Designing a nanobody against ribosomal protein uL23

The target is large ribosomal subunit protein uL23 from Onion yellows phytoplasma.

Target sequence: MNKYYDLVKAPIITELTNKLIERQNKYTFKVAKTANKVEIKKALESIFQVKVLSVNTRNVLPQFKRKGKFEGYTSGYKKAICKVAPGQKIEILANE

Starting nanobody, numbered sequentially rather than by an antibody scheme: EVQLVESGGGLVQAGGSLRLSCVASGITLSENAVAWYRQPPGNERDWVATIWAGMIALADSVKGRFTVSRDNAKNTLYLQMNSLEPEDTATYYCWDNNNKIWGQGTLVTVSS

Predicted starting complex, target first:
Amino acid sequence: MNKYYDLVKAPIITELTNKLIERQNKYTFKVAKTANKVEIKKALESIFQVKVLSVNTRNVLPQFKRKGKFEGYTSGYKKAICKVAPGQKIEILANE
Amino acid sequence: EVQLVESGGGLVQAGGSLRLSCVASGITLSENAVAWYRQPPGNERDWVATIWAGMIALADSVKGRFTVSRDNAKNTLYLQMNSLEPEDTATYYCWDNNNKIWGQGTLVTVSS
Repeated sequence: MNKYYDLVKAPIITELTNKLIERQNKYTFKVAKTANKVEIKKALESIFQVKVLSVNTRNVLPQFKRKGKFEGYTSGYKKAICKVAPGQKIEILANE
Repeated sequence: EVQLVESGGGLVQAGGSLRLSCVASGITLSENAVAWYRQPPGNERDWVATIWAGMIALADSVKGRFTVSRDNAKNTLYLQMNSLEPEDTATYYCWDNNNKIWGQGTLVTVSS
């Protein structure tokens, strides 16, 4: 069963999330809307061999966006903020 | 159908460098969780690194000396090993977590 990689979709990289990594060792991910905290913790620990101390999730509602002349709504998603044990790190590729 | 083929192993002196390759077929590496493991002689396989969804984690024993990269056009995962030590001697395996498939392994021997 390959459900773990279906749960965690991508890292969310912003100025704020980079500060969470640097200051608190917390990583922010876009996750499947159906994922719960226990599943997210297990997925990260299984795939990356790290200890996840806590997981917090929030639903992000669809939002109106303008990209140049184009307008539309983003898809909603679930955001997970995951604290990783001190001394352990997940590196994020710059061009992913 | 799914195959992982490691290459790049060999004999190298301590302090040297090697780059290992893992060429995948039957999958798209960027869509899967893929890892490097190593098995020292007479020991169990040890996790070295994972790449998944644009994220990389490395074992503490190799941080600062090994790096992971991926060439999506060639569907190839790389492990760059620098500052090699005799303790890095092992057979290195590529692992596709999604399909539970190992490669055949490539032997790295680090001599002093």

All structures and outcomes here are computed predictions, not experimental measurements.

Step 1. G54Y/A57D alters the binder's CDR2, where G54 makes a backbone-to-backbone hydrogen bond with target L93 and A57 rests against target F48. Is this version a better binder than the incumbent, for now the starting design? Prediction: No, it is a poorer one. No reliable pose emerges, so the contacts cannot tell us whether the bulky ring or the new charge is responsible.

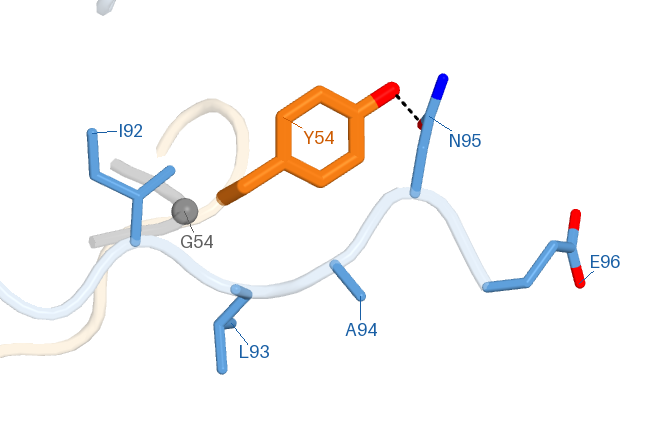
G54Y beside target residues I92 to E96, with the old side chain gray, the new one orange and the target blue. Throughout, dashed lines are the polar contacts of just the one model drawn; the description keeps to bonds found in a majority of the models.

Step 2. I56T/N98D spans two binder loops. In CDR2, I56 touches target E91 and L93 and shares a backbone hydrogen bond with E91; in CDR3, the backbone of N98 bonds to target N2 and the residue leans on Y5. Is binding better afterward, or not? Prediction: It is worse, and the binder's placement is uncertain. Losing nonpolar surface or adding charge could each be costly.

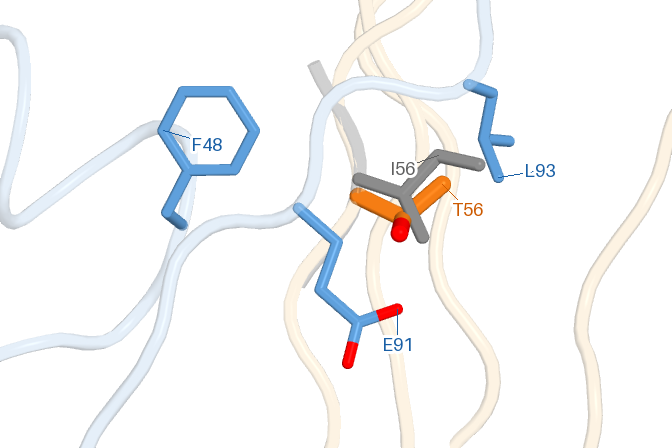
I56T with target F48, E91 and L93.

Step 3. T50F replaces a CDR2 threonine that hydrogen-bonds to the backbone of target I47 and fits against I47 and F48. Does this favor binding or disfavor it? Prediction: It disfavors it, leaving no dependable pose. Phenylalanine has no hydroxyl to make that bond, and its ring may be too large so close to the target's helix.

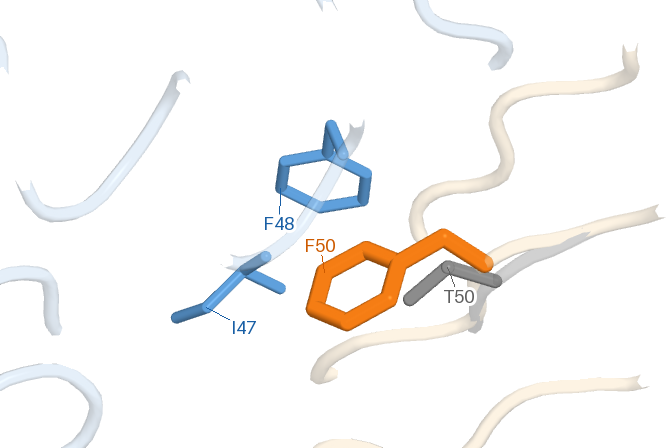
T50F near target I47 and F48, with the variant laid onto the earlier design's pose.

Step 4. N97F replaces a CDR3 asparagine that only grazes target N2 and I47. Does it make a better binder than the incumbent? Prediction: Yes, a far better one, and it becomes the incumbent. F97 lies against Y5 and I47, both on target helices, although binder I56 loses its packing with E91. The ring probably covers a hydrophobic patch that the small, polar asparagine leaves exposed.

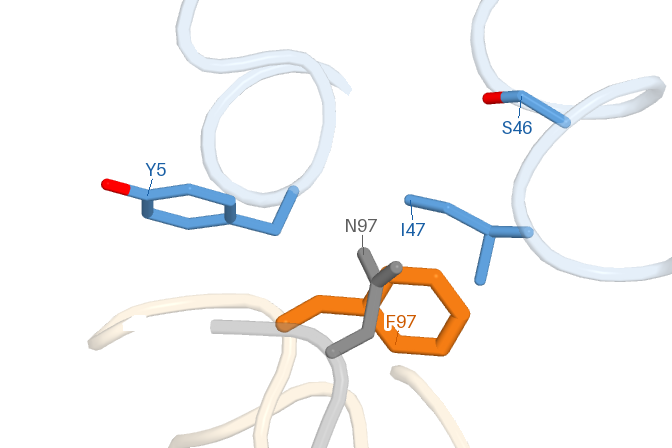
N97F with target Y5, S46 and I47.

Step 5. I56V/L58Y changes CDR2, where I56 keeps its backbone bond to target E91 and touches L93, while L58 hardly reaches E91. Is binding better after this? Prediction: Not better; it is about the same, so the incumbent stays. V56 retains both interactions and Y58 now rests on E91. Either the changes matter little or they offset each other.

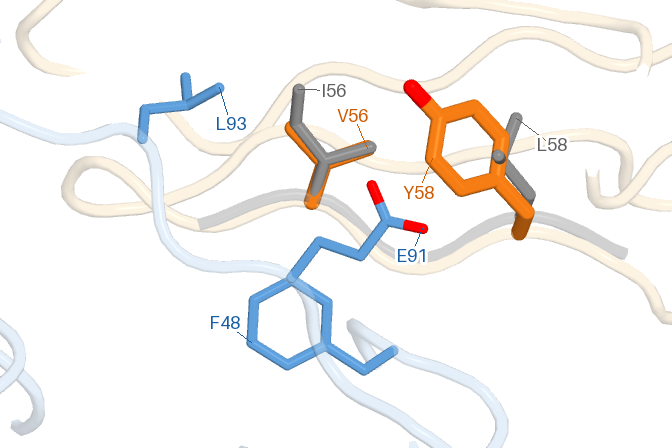
I56V/L58Y with target F48, E91 and L93.

Step 6. A53S/F97N alters CDR2's A53, which touches target V8, and CDR3's F97, which covers target Y5 and I47. Does the pair favor binding or disfavor it? Prediction: It strongly disfavors it, and the pose becomes unreliable. Undoing step 4 probably accounts for much of the loss, and the serine's own effect remains unknown.

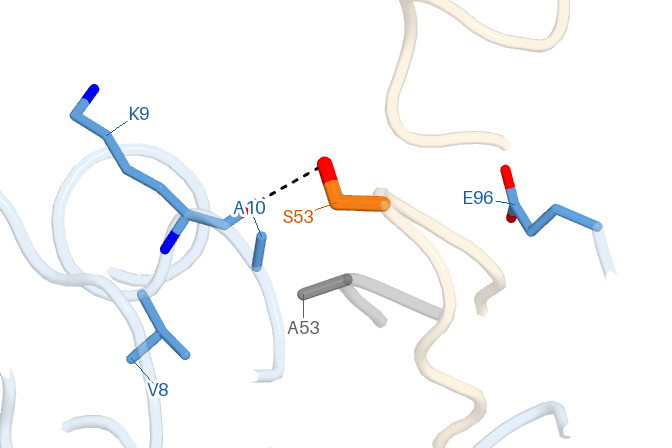
A53S with target V8, K9, A10 and E96.

Step 7. F97M exchanges the binder's ring against target Y5 and I47 for a flexible nonpolar chain. Is this version the better binder? Prediction: No, it is poorer. M97 reaches the same two residues; elsewhere, binder W52 gains target K9 but loses L44, and binder A33 loses I47. A flat, rigid ring likely fits this patch more closely and gives up less freedom on binding.

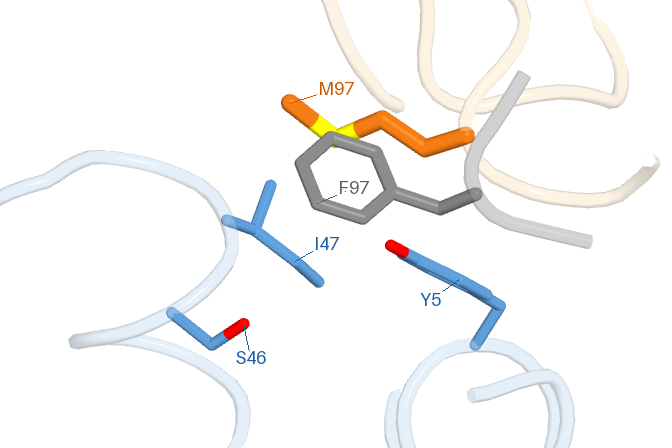
F97M with target Y5, S46 and I47.

Step 8. L58N puts a polar amide in place of a CDR2 leucine that just brushes target E91. Is binding better, or not? Prediction: It is worse, and the change is dropped. N58 brushes E91 just as lightly, so the contacts do not explain the loss.

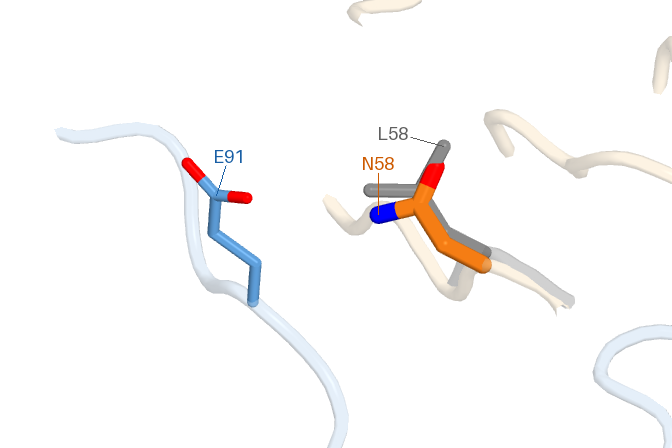
L58N with target E91.

Step 9. G54L/A57N changes CDR2's G54, bonded through its backbone to target L93, and A57, which lies against target F48. Does this favor binding or disfavor it? Prediction: It favors it, giving a new incumbent. L54 keeps the backbone bond and adds contact with target I13 and L93, while N57 hydrogen-bonds to the backbone of F48. Binder W52 gains target K9, A10 and P11 but loses L44; binder A33 and N98 lose I47 and Y5, respectively. The added nonpolar cover and the new bond may both help, but their shares cannot be separated.

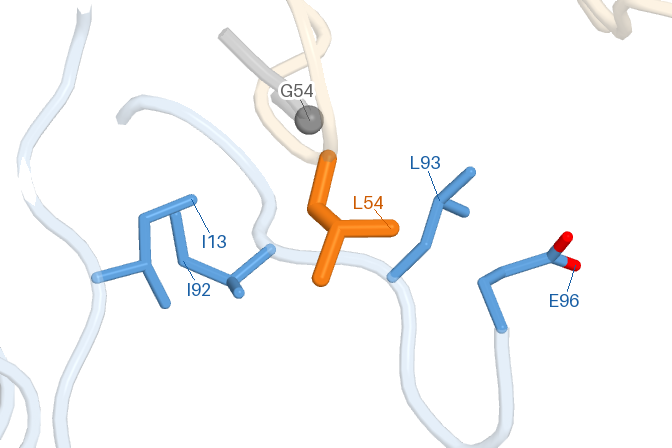
G54L with target I13, I92, L93 and E96, the old binder laid onto the new pose.

Step 10. T50Y/M55F brings two rings into CDR2. T50 bonds to target I47 and touches F48, while M55 sits in a pocket of target P11, I13, Y27, F29, F48, I90 and I92. Is the result a better binder than the incumbent? Prediction: No, a much poorer one, with no trustworthy pose. Crowding at position 50 would agree with step 3, and the pocket may also resist a rigid ring.

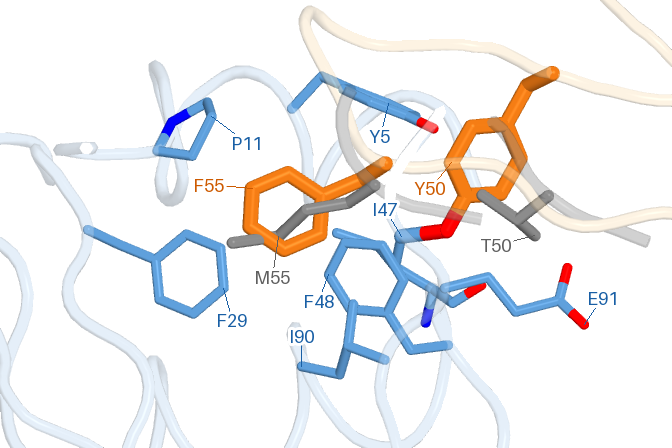
T50Y/M55F with target residues including P11, F29, I47, F48 and I90.

Step 11. N57V/F97V replaces binder N57, bonded to the backbone of target F48, and binder F97, lying on target Y5 and I47. Is binding better afterward? Prediction: No, it is worse. The binder adopts a different pose, with V57 against I47 and F48, and V97 against N2 and Y5. Valine cannot make the side-chain hydrogen bond and may be too short to span Y5 and I47; either could matter.

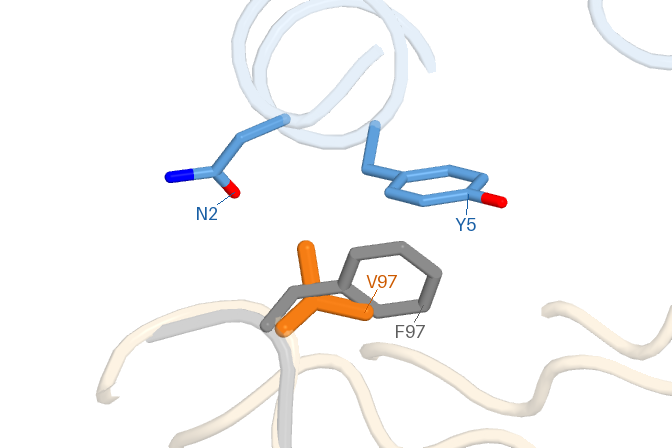
F97V with target N2 and Y5, the old binder laid onto the new pose.

Step 12. M55E/N57F alters the binder's methionine in the pocket around target F29, F48 and I90, along with the asparagine bonded to F48. Does this favor binding or disfavor it? Prediction: It disfavors it heavily, and no convincing pose is found. Burying a charge among nonpolar side chains is a likely cause, though position 57 also gains bulk and gives up its hydrogen-bonding amide.

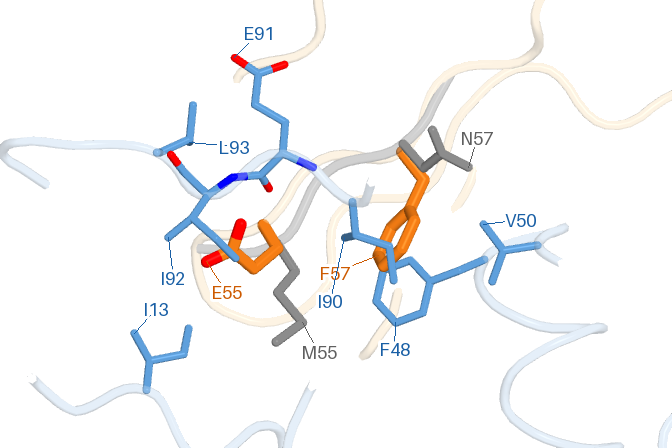
M55E/N57F near target I13, F48, V50, I90 and I92, with the variant laid onto the earlier design's pose.

Step 13. W95D replaces a CDR3 tryptophan in only faint contact with target N2 and Y5. Does this give a better binder? Prediction: No, a poorer one. D95 makes no lasting target contact. Binder N98 regains Y5, but F97 loses it, framework W47 loses target F48, and binder K100 loses its salt bridge to target D6. The tryptophan may help by holding its neighbors in position.

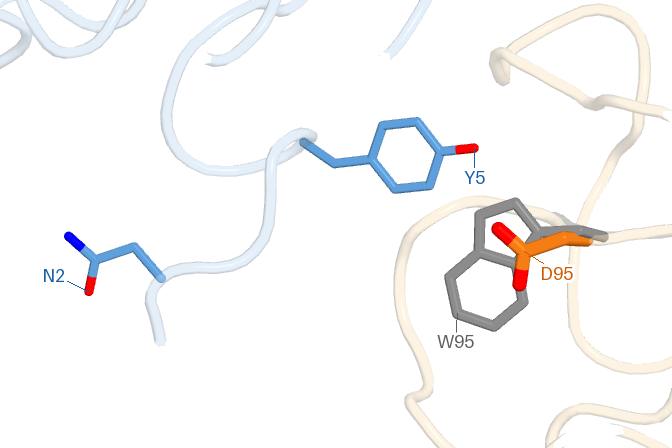
W95D with target N2 and Y5.

Step 14. L54G/F97N restores two of the binder's starting residues. L54 touches target I13 and L93 and bonds to the L93 backbone, while F97 covers target Y5 and I47. Is binding better, or not? Prediction: It is far worse. G54 keeps only the backbone bond, and N97 touches and hydrogen-bonds to Y5. The pose shifts, drawing binder A33 and W52 onto Y5 and parting binder W47 and T50 from target F48. The new hydrogen bond apparently cannot repay the lost hydrophobic cover.

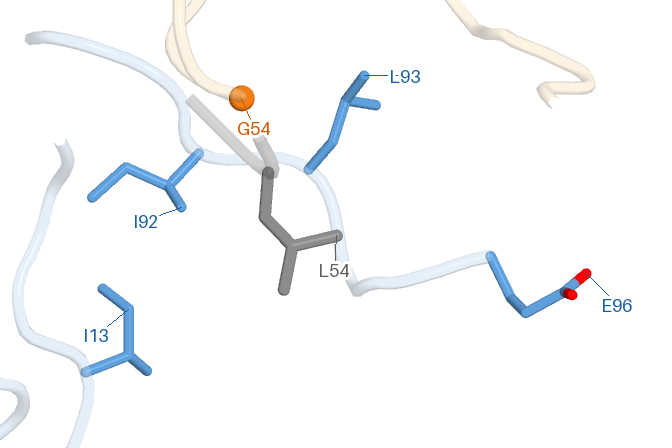
L54G with target I13, I92, L93 and E96.

Step 15. M55L/I56L changes CDR2's M55, in the pocket around target F29 and F48, and I56, which touches target L93 and bonds to the E91 backbone. Does the pair favor binding or disfavor it? Prediction: It favors it, and this version becomes the incumbent. L55 stays in the pocket but no longer reaches Y27 or I92. L56 keeps the backbone bond and lies against both E91 and L93, while binder I51 gains L93 as L54 stops packing on it. Leucine's branch, farther from the backbone, may fit position 56 better.

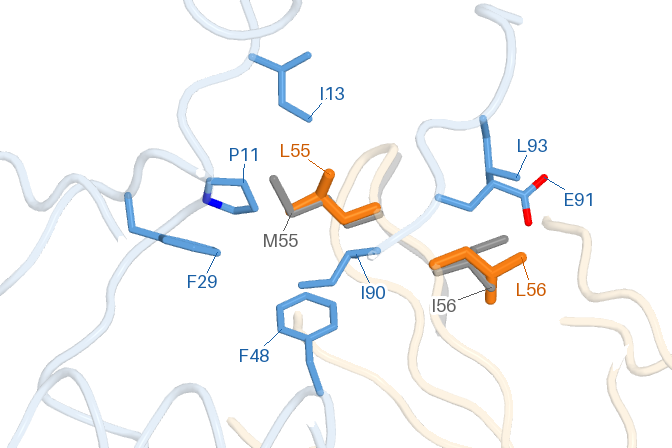
M55L/I56L with target P11, I13, F29, F48, I90, E91 and L93.

Step 16. L55M returns methionine to the binder in place of a leucine touching target P11, I13, F29, F48 and I90. Is this version the better binder? Prediction: No, the two are on par, so L55 stays. M55 reaches Y27 and I92 again, and packing on target L93 passes from binder I51 back to L54. The pocket seems to accept either side chain, which points to I56L as the source of the gain in step 15.

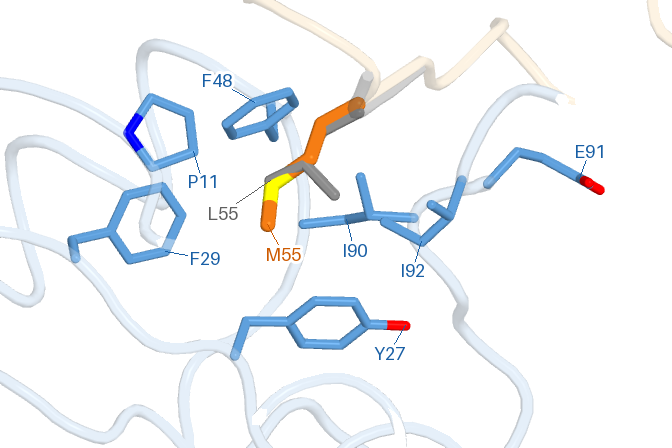
L55M with target residues including P11, Y27, F29, F48, I90 and I92.

Step 17. L56F/N57G alters CDR2's L56, which touches target E91 and L93 and bonds to the E91 backbone, and N57, bonded to target F48. Is binding better after this? Prediction: No, it is worse. F56 keeps those interactions and adds I92, but G57 scarcely meets F48. The lost hydrogen bond or a looser loop may outweigh the extra contact, though the ring itself could also be unfavorable.

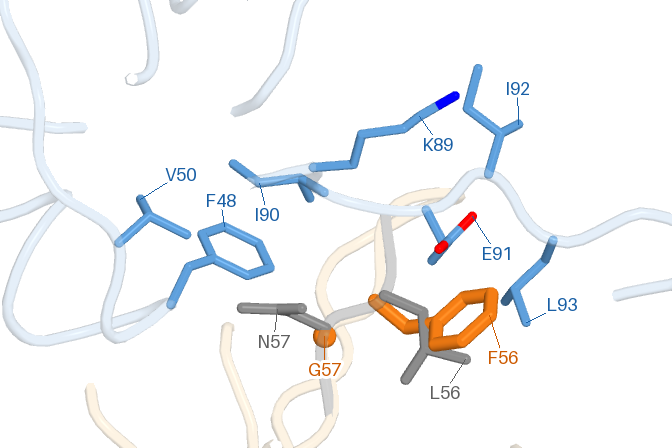
L56F/N57G with target F48, V50 and K89 to L93.

The best design overall comes from step 15 and carries G54L/M55L/I56L/A57N/N97F. It is predicted to bind far better than the starting nanobody, with a confidently modelled interface.

Final sequence: EVQLVESGGGLVQAGGSLRLSCVASGITLSENAVAWYRQPPGNERDWVATIWALLLNLADSVKGRFTVSRDNAKNTLYLQMNSLEPEDTATYYCWDFNNKIWGQGTLVTVSS

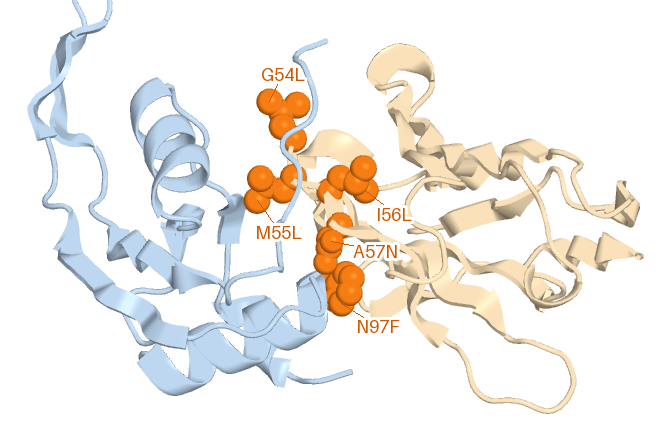
The whole final complex, with the target pale blue, the binder pale orange and side chains that differ from the start shown as orange spheres.

Against this target, the predictions favor nonpolar cover held in place by hydrogen bonds to the target's backbone. The clearest preference is for phenylalanine at binder position 97, across target Y5 and I47. Position 55 takes leucine or methionine in the pocket around target P11, F29, F48 and I90, with binder W52 covering target V8 to P11 alongside. Leucines at binder positions 54 and 56 meet target I13, E91 and L93 while their backbones bond to L93 and E91. Small polar residues, T50 and N57, bond to the backbones of target I47 and F48, although N57 is never tested alone. At the edges, binder W47 rests on target F48 and Q49, and binder K100 pairs with target D6.

The predictions disfavor a ring at binder position 50, methionine or asparagine at 97, and the changes W95D and L58N, even though those last two positions hardly touch the target. A charge or ring at 55 and a residue unable to hydrogen-bond at 57 also look best avoided, though that evidence comes only from paired changes.